The most distinctive feature of this site is a tryptophan exposed on the last helix of the target, a wide aromatic face with leucines on either side and an arginine close by. The target is a helix-turn-helix protein from Burkholderiales, and the sequence shown may be only one domain of it. Proteins with this fold commonly bind DNA.

Target sequence: MKERPSPRKGSPSAESKRHFAGTDNPRHLRIINALQVRPRPREDVDRISGASNGPELIAELRRRGLDVPCSRTPCIDKDGFEVLRGIYHLTDSDKARLCAWLARRAKGGRP

Starting binder, a minibinder of 68 residues: SEEEEEEEMLELMKKMSEKEKIRFQFIQNSINVLKWMIEKGKATEEIKEALEAAKEKKQKFIDAVENQ

Backbone model:
């Protein structure tokens, strides 16, 4: 009788190619660093990336393998109407992918 | 505080060249990821050593920028 139930969780049906491909784009690096510090509203992402380019840079990061979800938060606009404001953040999976990327990069720097 | 550290970081980055900004951002991103690994209880000795090395590199970078 074999019963070694090894109860482990895990997410066996992992997405193929779910890794961060990396970047040397300084605007990507600024956005990633800012999000590592805390979640950011879209306005902060636009400011950090140079005004009109934030959503495109987020899309580039997503294409390279990060999730970077946008949560909706209620707020009041200047006319007193309730609206939803987007708040970007890094998931734990995003942070793990960034960690793996930086570890791979450090190996590539060895002589 | 985190807000004060951000302000200090922004002021410091104004003194850097574009190449220096990129290098500094990689150092800072590495520190943040290594801190996260420790916070999650995933620290190995290798990760702790890497964090200390990255902090040293950051401080040397700051010192060099401030001595210009």
């Amino acid at each position: 009788m074999k019963e070694r139930p090894s109860p482990r969780k895990g997410s066996p049906s992992a997405e193929s190619k779910r890794h961060f491909a990396g970047t040397d784009n300084p605007r990507h690096l600024r956005i990633i660093n800012a999000l590592q510090v805390r979640p950011r509203p879209r306005e902060d992402v636009d400011r950090i990336s140079g005004a009109s380019n934030g959503p495109e840079l987020i899309a580039e990061l997503r294409r390279r393998g990060l999730d970077v979800p946008c949560s909706r938060t209620p707020c009041i606009d200047k006319d007193g109407f309730e609206v939803l404001r987007g708040i970007y953040h890094l998931t734990d999976s995003d942070k793990a992918r960034l960690c793996a990327w930086l570890a791979r990069r450090a190996k590539g720097g060895r002589p | 505080s985190e807000e004060e550290e951000e302000e200090e970081m922004l002021e410091l980055m104004k003194k850097m060249s574009e190449k220096e900004k990129i290098r500094f951002q990689f150092i800072q991103n590495s520190i943040n990821v290594l801190k996260w690994m420790i916070e999650k209880g995933k620290a190995t000795e290798e990760i702790k050593e890497a964090l200390e090395a990255a902090k040293e590199k950051k401080q040397k970078f700051i010192d060099a920028v401030e001595n210009q």

That tryptophan is Trp101 of the target. Around it lie Leu29, Leu98, Cys99, Leu102 and Arg105, which make up the greasy part of the site. To one side the surface turns polar, with Asn33 and Gln36. At one edge sits an acidic residue, Asp92, beside Lys95 and Ala96. At another is a basic patch of Arg38, Arg40 and Arg47.

The starting binder covered this surface mainly with its second helix. Its Phe26 lay against Leu29, Trp101, Leu102 and Arg105, and its Val33 against Leu98, Cys99 and Leu102. Its Gln25, Gln28, Asn29 and Asn32 faced the polar strip around Asn33. Trp36 and Lys40 reached the Asp92 edge, while Glu6, on the first helix, formed a salt bridge with Arg38 and Arg40.

The structures and the effects described here were all computed, the effects being judged from a model's prediction of the interface, and nothing was measured. Each trial altered the current lead, meaning the best design so far, and a variant replaced it only if it was predicted to be better.

## Trial 1: Gln25 and Gln28

This trial made two substitutions on the second helix, glutamine 25 to isoleucine and glutamine 28 to asparagine. Entry note: the double variant was predicted to bind the target less tightly than the current lead, so the starting design stayed in place.

Gln25 had rested on the target's Leu29 and Arg30 and hydrogen-bonded to Asn33. Ile25 kept the first two contacts but could not make the hydrogen bond. At position 28, the shorter asparagine largely lost touch with Asn33. Both changes weakened the binder's hold on the same polar residue, which may explain the result, though the trial cannot say which mattered more.

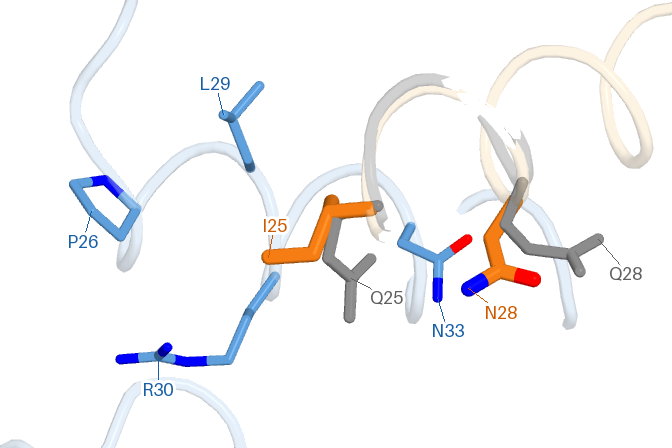
Glutamine 25 to isoleucine and glutamine 28 to asparagine, with the old side chains in gray, the new ones in orange, and the target's Pro26, Leu29, Arg30 and Asn33 in blue. Here and below, any dashes link polar atoms that lie close in one sampled model; a bond that most other predictions lack is treated as absent in the text.

## Trial 2: Val33

The substitution was valine 33 to phenylalanine, in the middle of the second helix. The thing to know about it is that it was predicted to weaken the interaction with the target, and by a large margin. The starting design remained the current lead.

Val33 had sat against Leu98, Cys99 and Leu102, a small nonpolar side chain on a nonpolar surface. With Phe33 the model no longer placed the binder with any confidence, so its new contacts cannot be read. Phenylalanine is just as greasy but much larger, so a likely reason is that there was too little room for the ring.

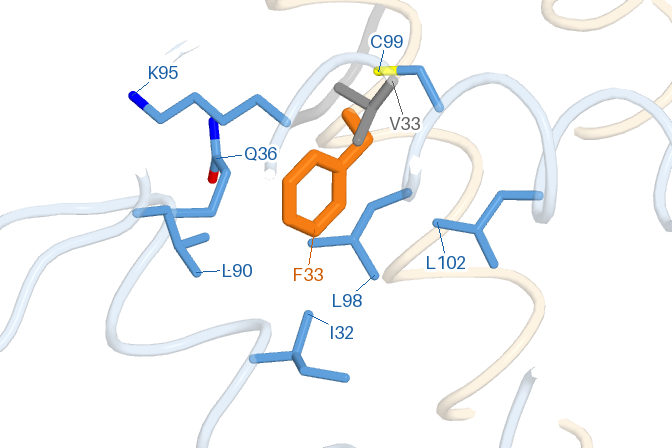
Valine 33 to phenylalanine, shown with the target's Ile32, Gln36, Leu90, Lys95, Leu98, Cys99 and Leu102.

## Trial 3: Phe26

The substitution was phenylalanine 26 to isoleucine, at the position facing Trp101. Against the target, it made for a better binder by prediction, and it was carried forward as the new current lead.

Phe26 had touched Leu29, Trp101, Leu102 and Arg105, and Ile26 touched the same four. Other contacts shifted: the binder's Ile22 now reached Asp24, Asn32 hydrogen-bonded to Gln36, and Trp36 hydrogen-bonded to Asp92, while Met37 lost its contact with Cys99. The smaller side chain may have let the neighboring residues settle better while still covering the greasy surface.

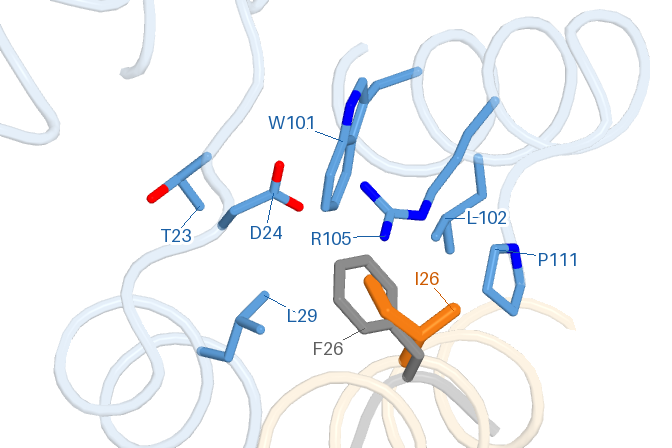
Phenylalanine 26 to isoleucine, shown with the target's Thr23, Asp24, Leu29, Trp101, Leu102, Arg105 and Pro111.

## Trial 4: Lys40

The substitution was lysine 40 to methionine, near the end of the second helix. Methionine 40 vs. the current lead: equivalent, as far as the prediction could tell. The design with Ile26 stayed as the lead.

Lys40 had formed a salt bridge with Asp92. Met40 carries no charge and made only marginal contact with that residue. Losing the salt bridge had no visible cost here, which suggests that it contributed little on its own.

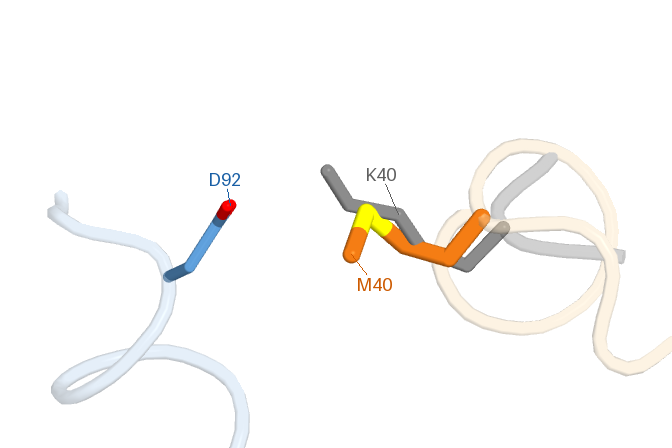
Lysine 40 to methionine, shown with the target's Asp92.

## Trial 5: Glu3

The substitution was glutamate 3 to lysine, at the start of the first helix. Relative to the current lead, the variant probably binds about the same, according to the model, and it was not carried forward.

Glu3 had been only marginally in contact with Arg47, and so was Lys3. Elsewhere, the binder's Lys21 gained a contact with Pro26. Reversing a charge can matter a great deal in a close pairing, but this side chain was probably too loosely engaged for it to count.

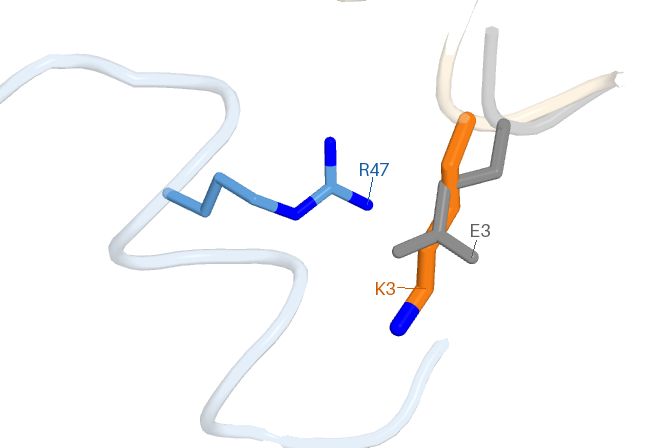
Glutamate 3 to lysine, shown with the target's Arg47.

## Trial 6: Glu2 and Ile22

Two substitutions were made together, glutamate 2 to lysine on the first helix and isoleucine 22 to alanine on the second. Binding verdict for the pair: much worsened, by prediction. The current lead was unchanged.

Glu2 had formed a salt bridge with Arg38, and Lys2 had no steady partner on the target. Ile22 had lain against Asp24 and Pro26, while the much smaller Ala22 was left with only slight contact there. The hydrogen bonds from Asn32 to Gln36 and from Trp36 to Asp92 also disappeared, though Met37 regained Cys99. A positive charge beside arginines and a lost nonpolar side chain are both plausible causes, and this trial does not separate them.

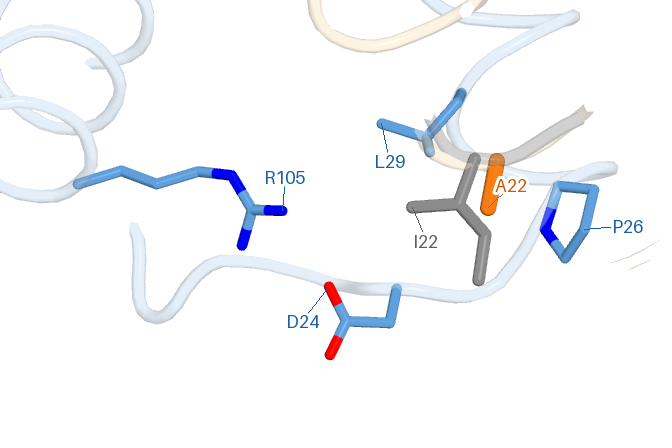
Isoleucine 22 to alanine, shown with the target's Asp24, Pro26, Leu29 and Arg105.

## Trial 7: Trp36

The substitution was tryptophan 36 to methionine, on the second helix. Entry note: this variant was predicted to bind the target far less tightly than the current lead, which therefore stayed.

Trp36 had covered Asp92, Lys95 and Ala96 and hydrogen-bonded to Asp92. With Met36, the model gave no placement that could be trusted. Methionine is nonpolar but has neither the broad ring nor the ability to form that hydrogen bond, and this may be why it could not stand in.

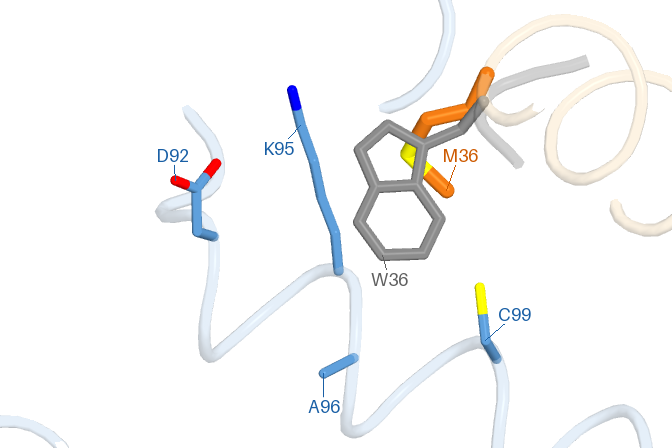
Tryptophan 36 to methionine, shown with the target's Asp92, Lys95, Ala96 and Cys99.

## Trial 8: Val33 again

The substitution was valine 33 to isoleucine. The thing to know about it is that it was predicted to leave the interaction with the target about where it was. The current lead kept its valine.

Ile33 held on to Leu98, Cys99 and Leu102 and added a contact with Lys95. The extra contact brought no predicted gain. Set beside the phenylalanine tried earlier, this suggests that the spot accepts a modest increase in size but not a large aromatic ring.

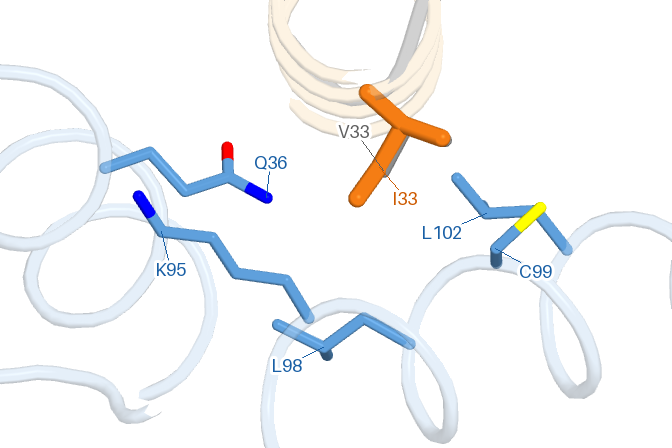
Valine 33 to isoleucine, shown with the target's Gln36, Lys95, Leu98, Cys99 and Leu102.

## Trial 9: Glu2 alone

The substitution was glutamate 2 to isoleucine. Against the target, it made for an essentially unchanged binder by prediction, and the current lead stayed.

The salt bridge from Glu2 to Arg38 was gone, and Ile2 only grazed that arginine. Removing the negative charge was therefore tolerated here. That makes the lost salt bridge an unlikely sole cause of the large drop seen when lysine 2 was paired with alanine 22.

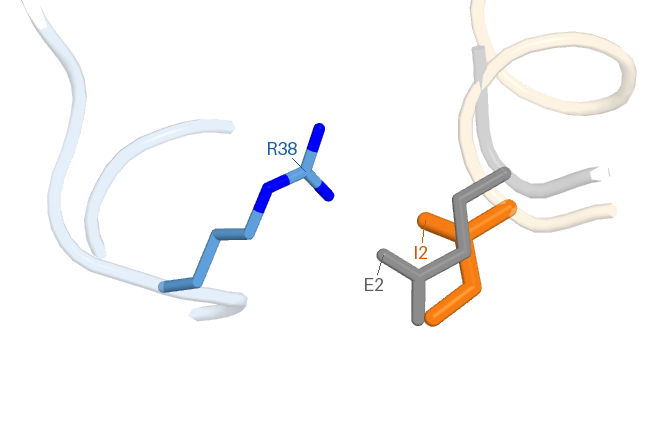
Glutamate 2 to isoleucine, shown with the target's Arg38.

## Trial 10: Gln28 alone

The substitution was glutamine 28 to phenylalanine. Phenylalanine 28 vs. the current lead: weaker, by prediction, so the lead kept its glutamine.

Both the old and the new side chain rested on Asn33. Nearby, the hydrogen bond to Gln36 passed from the binder's Asn32 to its Asn29. A likely reason for the loss is that a nonpolar ring suits the polar Asn33 less well than glutamine does.

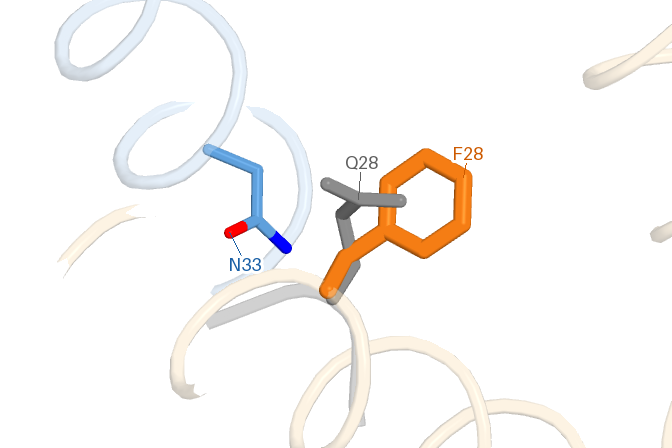
Glutamine 28 to phenylalanine, shown with the target's Asn33.

## Trial 11: Arg23

The substitution was arginine 23 to tyrosine, on the second helix. Relative to the current lead, the variant probably binds much worse, according to the model, and it was set aside.

Arg23 had touched only Pro111. Tyr23 appeared to do more, hydrogen-bonding to Asp24 and Arg105 and lying against Leu29, Trp101 and Arg105. However, the whole binder had moved to a different pose, so the two sets of contacts are not directly comparable. The new contacts look favorable and do not explain the poor result.

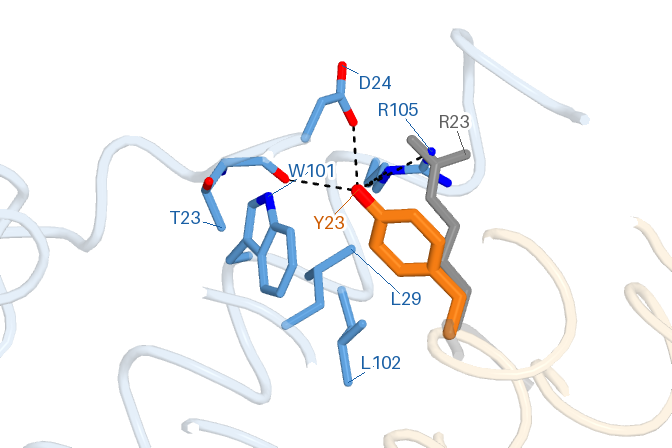
Arginine 23 to tyrosine, with the old binder laid onto the new pose and the target's Thr23, Asp24, Leu29, Trp101, Leu102 and Arg105.

## Trial 12: Lys21

The substitution was lysine 21 to proline, early in the second helix. Binding verdict: steady, by prediction. The current lead kept its lysine.

Lys21 had barely reached Pro26, whereas Pro21 lay against it. The binder's Glu6, Met13 and Ile22 gained contacts with Val37, Asn33 and Leu29 respectively. In exchange, Gln25 lost its hydrogen bonds to Asn33, from both backbone and side chain, and Gln28 lost its contact with the same residue. The gains and losses may simply have offset each other.

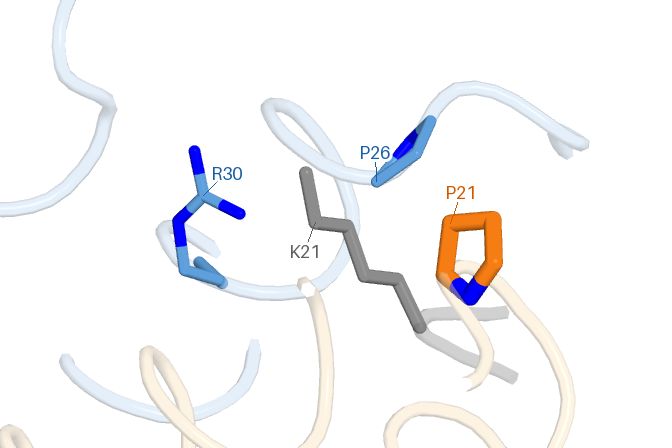
Lysine 21 to proline, shown with the target's Pro26 and Arg30.

## Trial 13: Lys40 again

The substitution was lysine 40 to leucine. Entry note: this variant was predicted to bind the target far less tightly than the current lead, which remained in place.

The salt bridge between Lys40 and Asp92 was lost, and the model could not settle on a reliable placement. The missing charge cannot be the whole story, because methionine 40 lacked it too and was predicted to do no harm. The contacts do not show why leucine fared so differently.

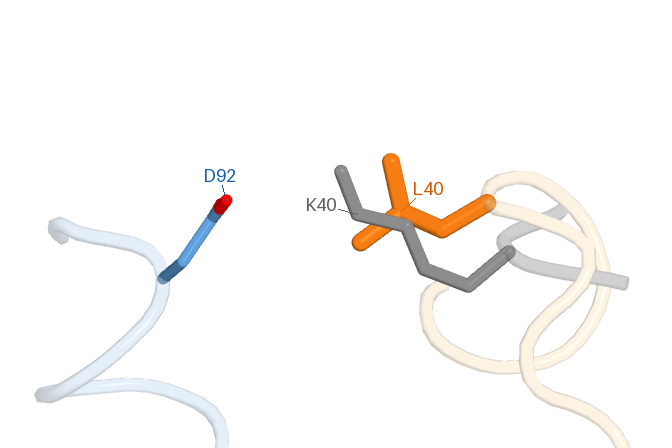
Lysine 40 to leucine, shown with the target's Asp92.

## Trial 14: Leu10 and Glu18

Two substitutions were made together, leucine 10 to phenylalanine on the first helix and glutamate 18 to arginine at the start of the second. The thing to know about the pair is that it was predicted to strengthen the interaction with the target. Both were carried forward into the new current lead.

Leu10 had made slight contact with Arg30, Arg47 and Ile48, and Phe10 settled firmly against Ile48. Glu18 had only skimmed Pro26, while Arg18 lay against it. Asn29 also gained a contact with Asn33 and a hydrogen bond to Gln36, the latter lost by Asn32. Larger side chains with fuller contact may account for the gain, but the share due to each is unknown.

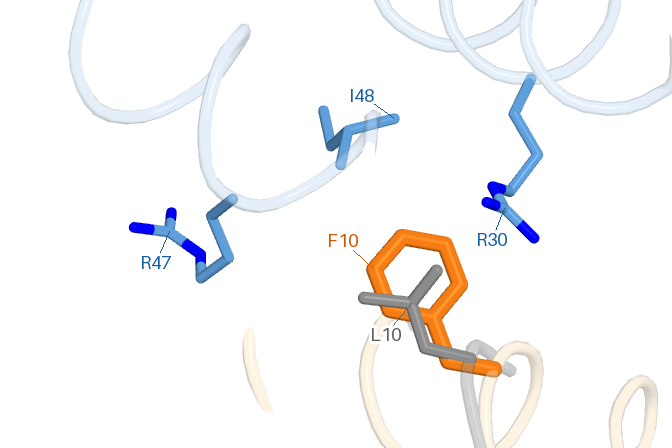
Leucine 10 to phenylalanine, shown with the target's Arg30, Arg47 and Ile48.

## Trial 15: Glu6

The substitution was glutamate 6 to lysine, on the first helix. Against the target, it made for a much worse binder by prediction, and the current lead stood.

Glu6 had formed a salt bridge with Arg40. With Lys6, the model had no dependable placement for the binder. The likely reason is charge: lysine puts a positive group where the target already presents several arginines.

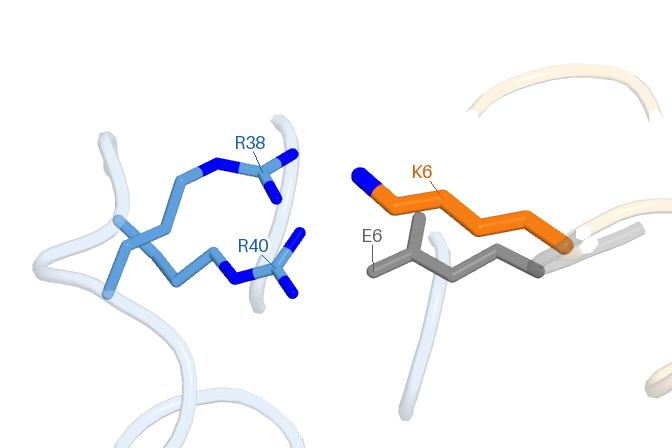
Glutamate 6 to lysine, with the variant laid onto the earlier design's pose and the target's Arg38 and Arg40.

## Trial 16: Glu2 and Gln28 together

Two substitutions were combined, glutamate 2 to glutamine and glutamine 28 to phenylalanine. The pair vs. the current lead: much weaker, by prediction. The lead kept both original residues.

Gln2 still held Arg38, but through a hydrogen bond instead of a salt bridge, and Phe28 again rested on Asn33. Met13 lost its contact with Arg30, Asn29 its contact with Asn33, and Asn32 its hydrogen bond to Asn33. Phenylalanine 28 had already been predicted to weaken an earlier lead by itself, so it may well have contributed, but the pair was not separated here.

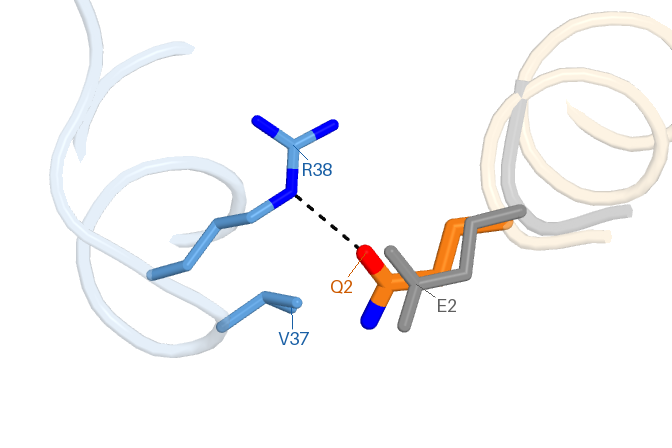
Glutamate 2 to glutamine, shown with the target's Val37 and Arg38.

## Trial 17: Asn29

The substitution was asparagine 29 to leucine, on the second helix between the polar strip and the greasy surface. Relative to the current lead, the variant probably binds better, according to the model, and it became the new lead.

Asn29 had hydrogen-bonded through its side chain to Asn33 and Gln36, and had touched Asn33 and Leu102. Leu29 gave up those side-chain hydrogen bonds but kept the one from its backbone to Asn33, and it now lay against Ile32, Asn33, Trp101 and Leu102. Elsewhere, Glu2 gained a salt bridge with Arg40 and Arg18 a hydrogen bond to the backbone of Asp24, while Glu3 came close to the like-charged Asp44. A nonpolar side chain probably suits this largely nonpolar neighborhood better than asparagine did.

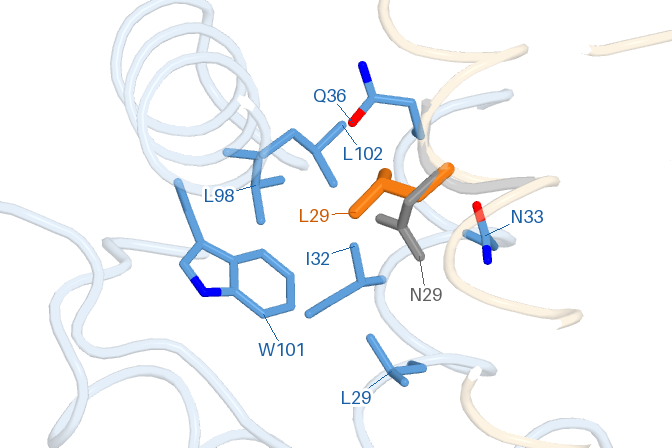
Asparagine 29 to leucine, shown with the target's Leu29, Ile32, Asn33, Gln36, Leu98, Trp101 and Leu102.

## The best design

The last lead was the best of the series. It carried phenylalanine 10, arginine 18, isoleucine 26 and leucine 29, and was predicted to bind far better than the starting design. Whether it binds in reality is unknown.

Final binder: SEEEEEEEMFELMKKMSRKEKIRFQIIQLSINVLKWMIEKGKATEEIKEALEAAKEKKQKFIDAVENQ

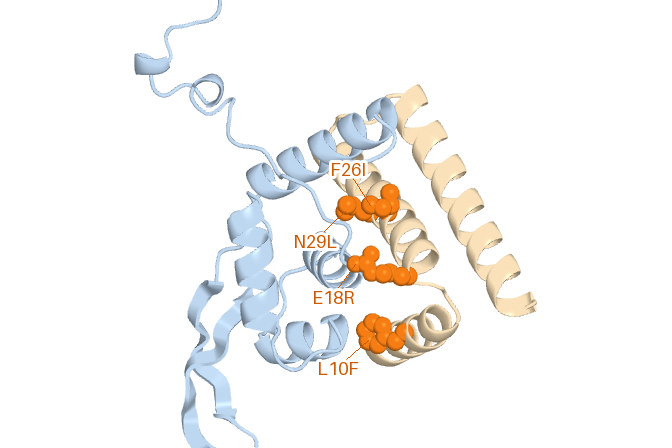
The whole final complex, with the target in pale blue, the binder in pale orange, and the side chains that differ from the start as orange spheres.

## What this target wants from a binder

The predictions favored a nonpolar core on the second helix, with side chains of moderate size. Isoleucine at 26 and leucine at 29 covered the surface around Trp101 and Leu102. Valine at 33 met Cys99 and Leu102, and isoleucine did equally well there, but phenylalanine is best avoided. Isoleucine 22 is worth keeping against Pro26 and Leu29, although its loss was tested only alongside another change.

Beside Asn33, the predictions favored glutamine at 28 over phenylalanine. Glutamine at 25 looks useful for its hydrogen bond to Asn33, but that rests on a paired trial. At the Asp92 edge, tryptophan 36 appeared important, and methionine did not replace it. Lysine 40 can pair with Asp92, yet methionine was tolerated there and leucine was not, so the salt bridge alone is not a reliable guide.

The basic patch called for negative charge at position 6, where lysine was predicted to be very harmful. Glutamate 2 also suits the arginines, though isoleucine there cost nothing noticeable. Phenylalanine 10 and arginine 18 are a favorable pair whose separate merits remain open. Positions 3 and 21 tolerated the changes tried, and offer some freedom. Arginine 23 is better left alone, since tyrosine there shifted the whole pose and was predicted to bind much worse.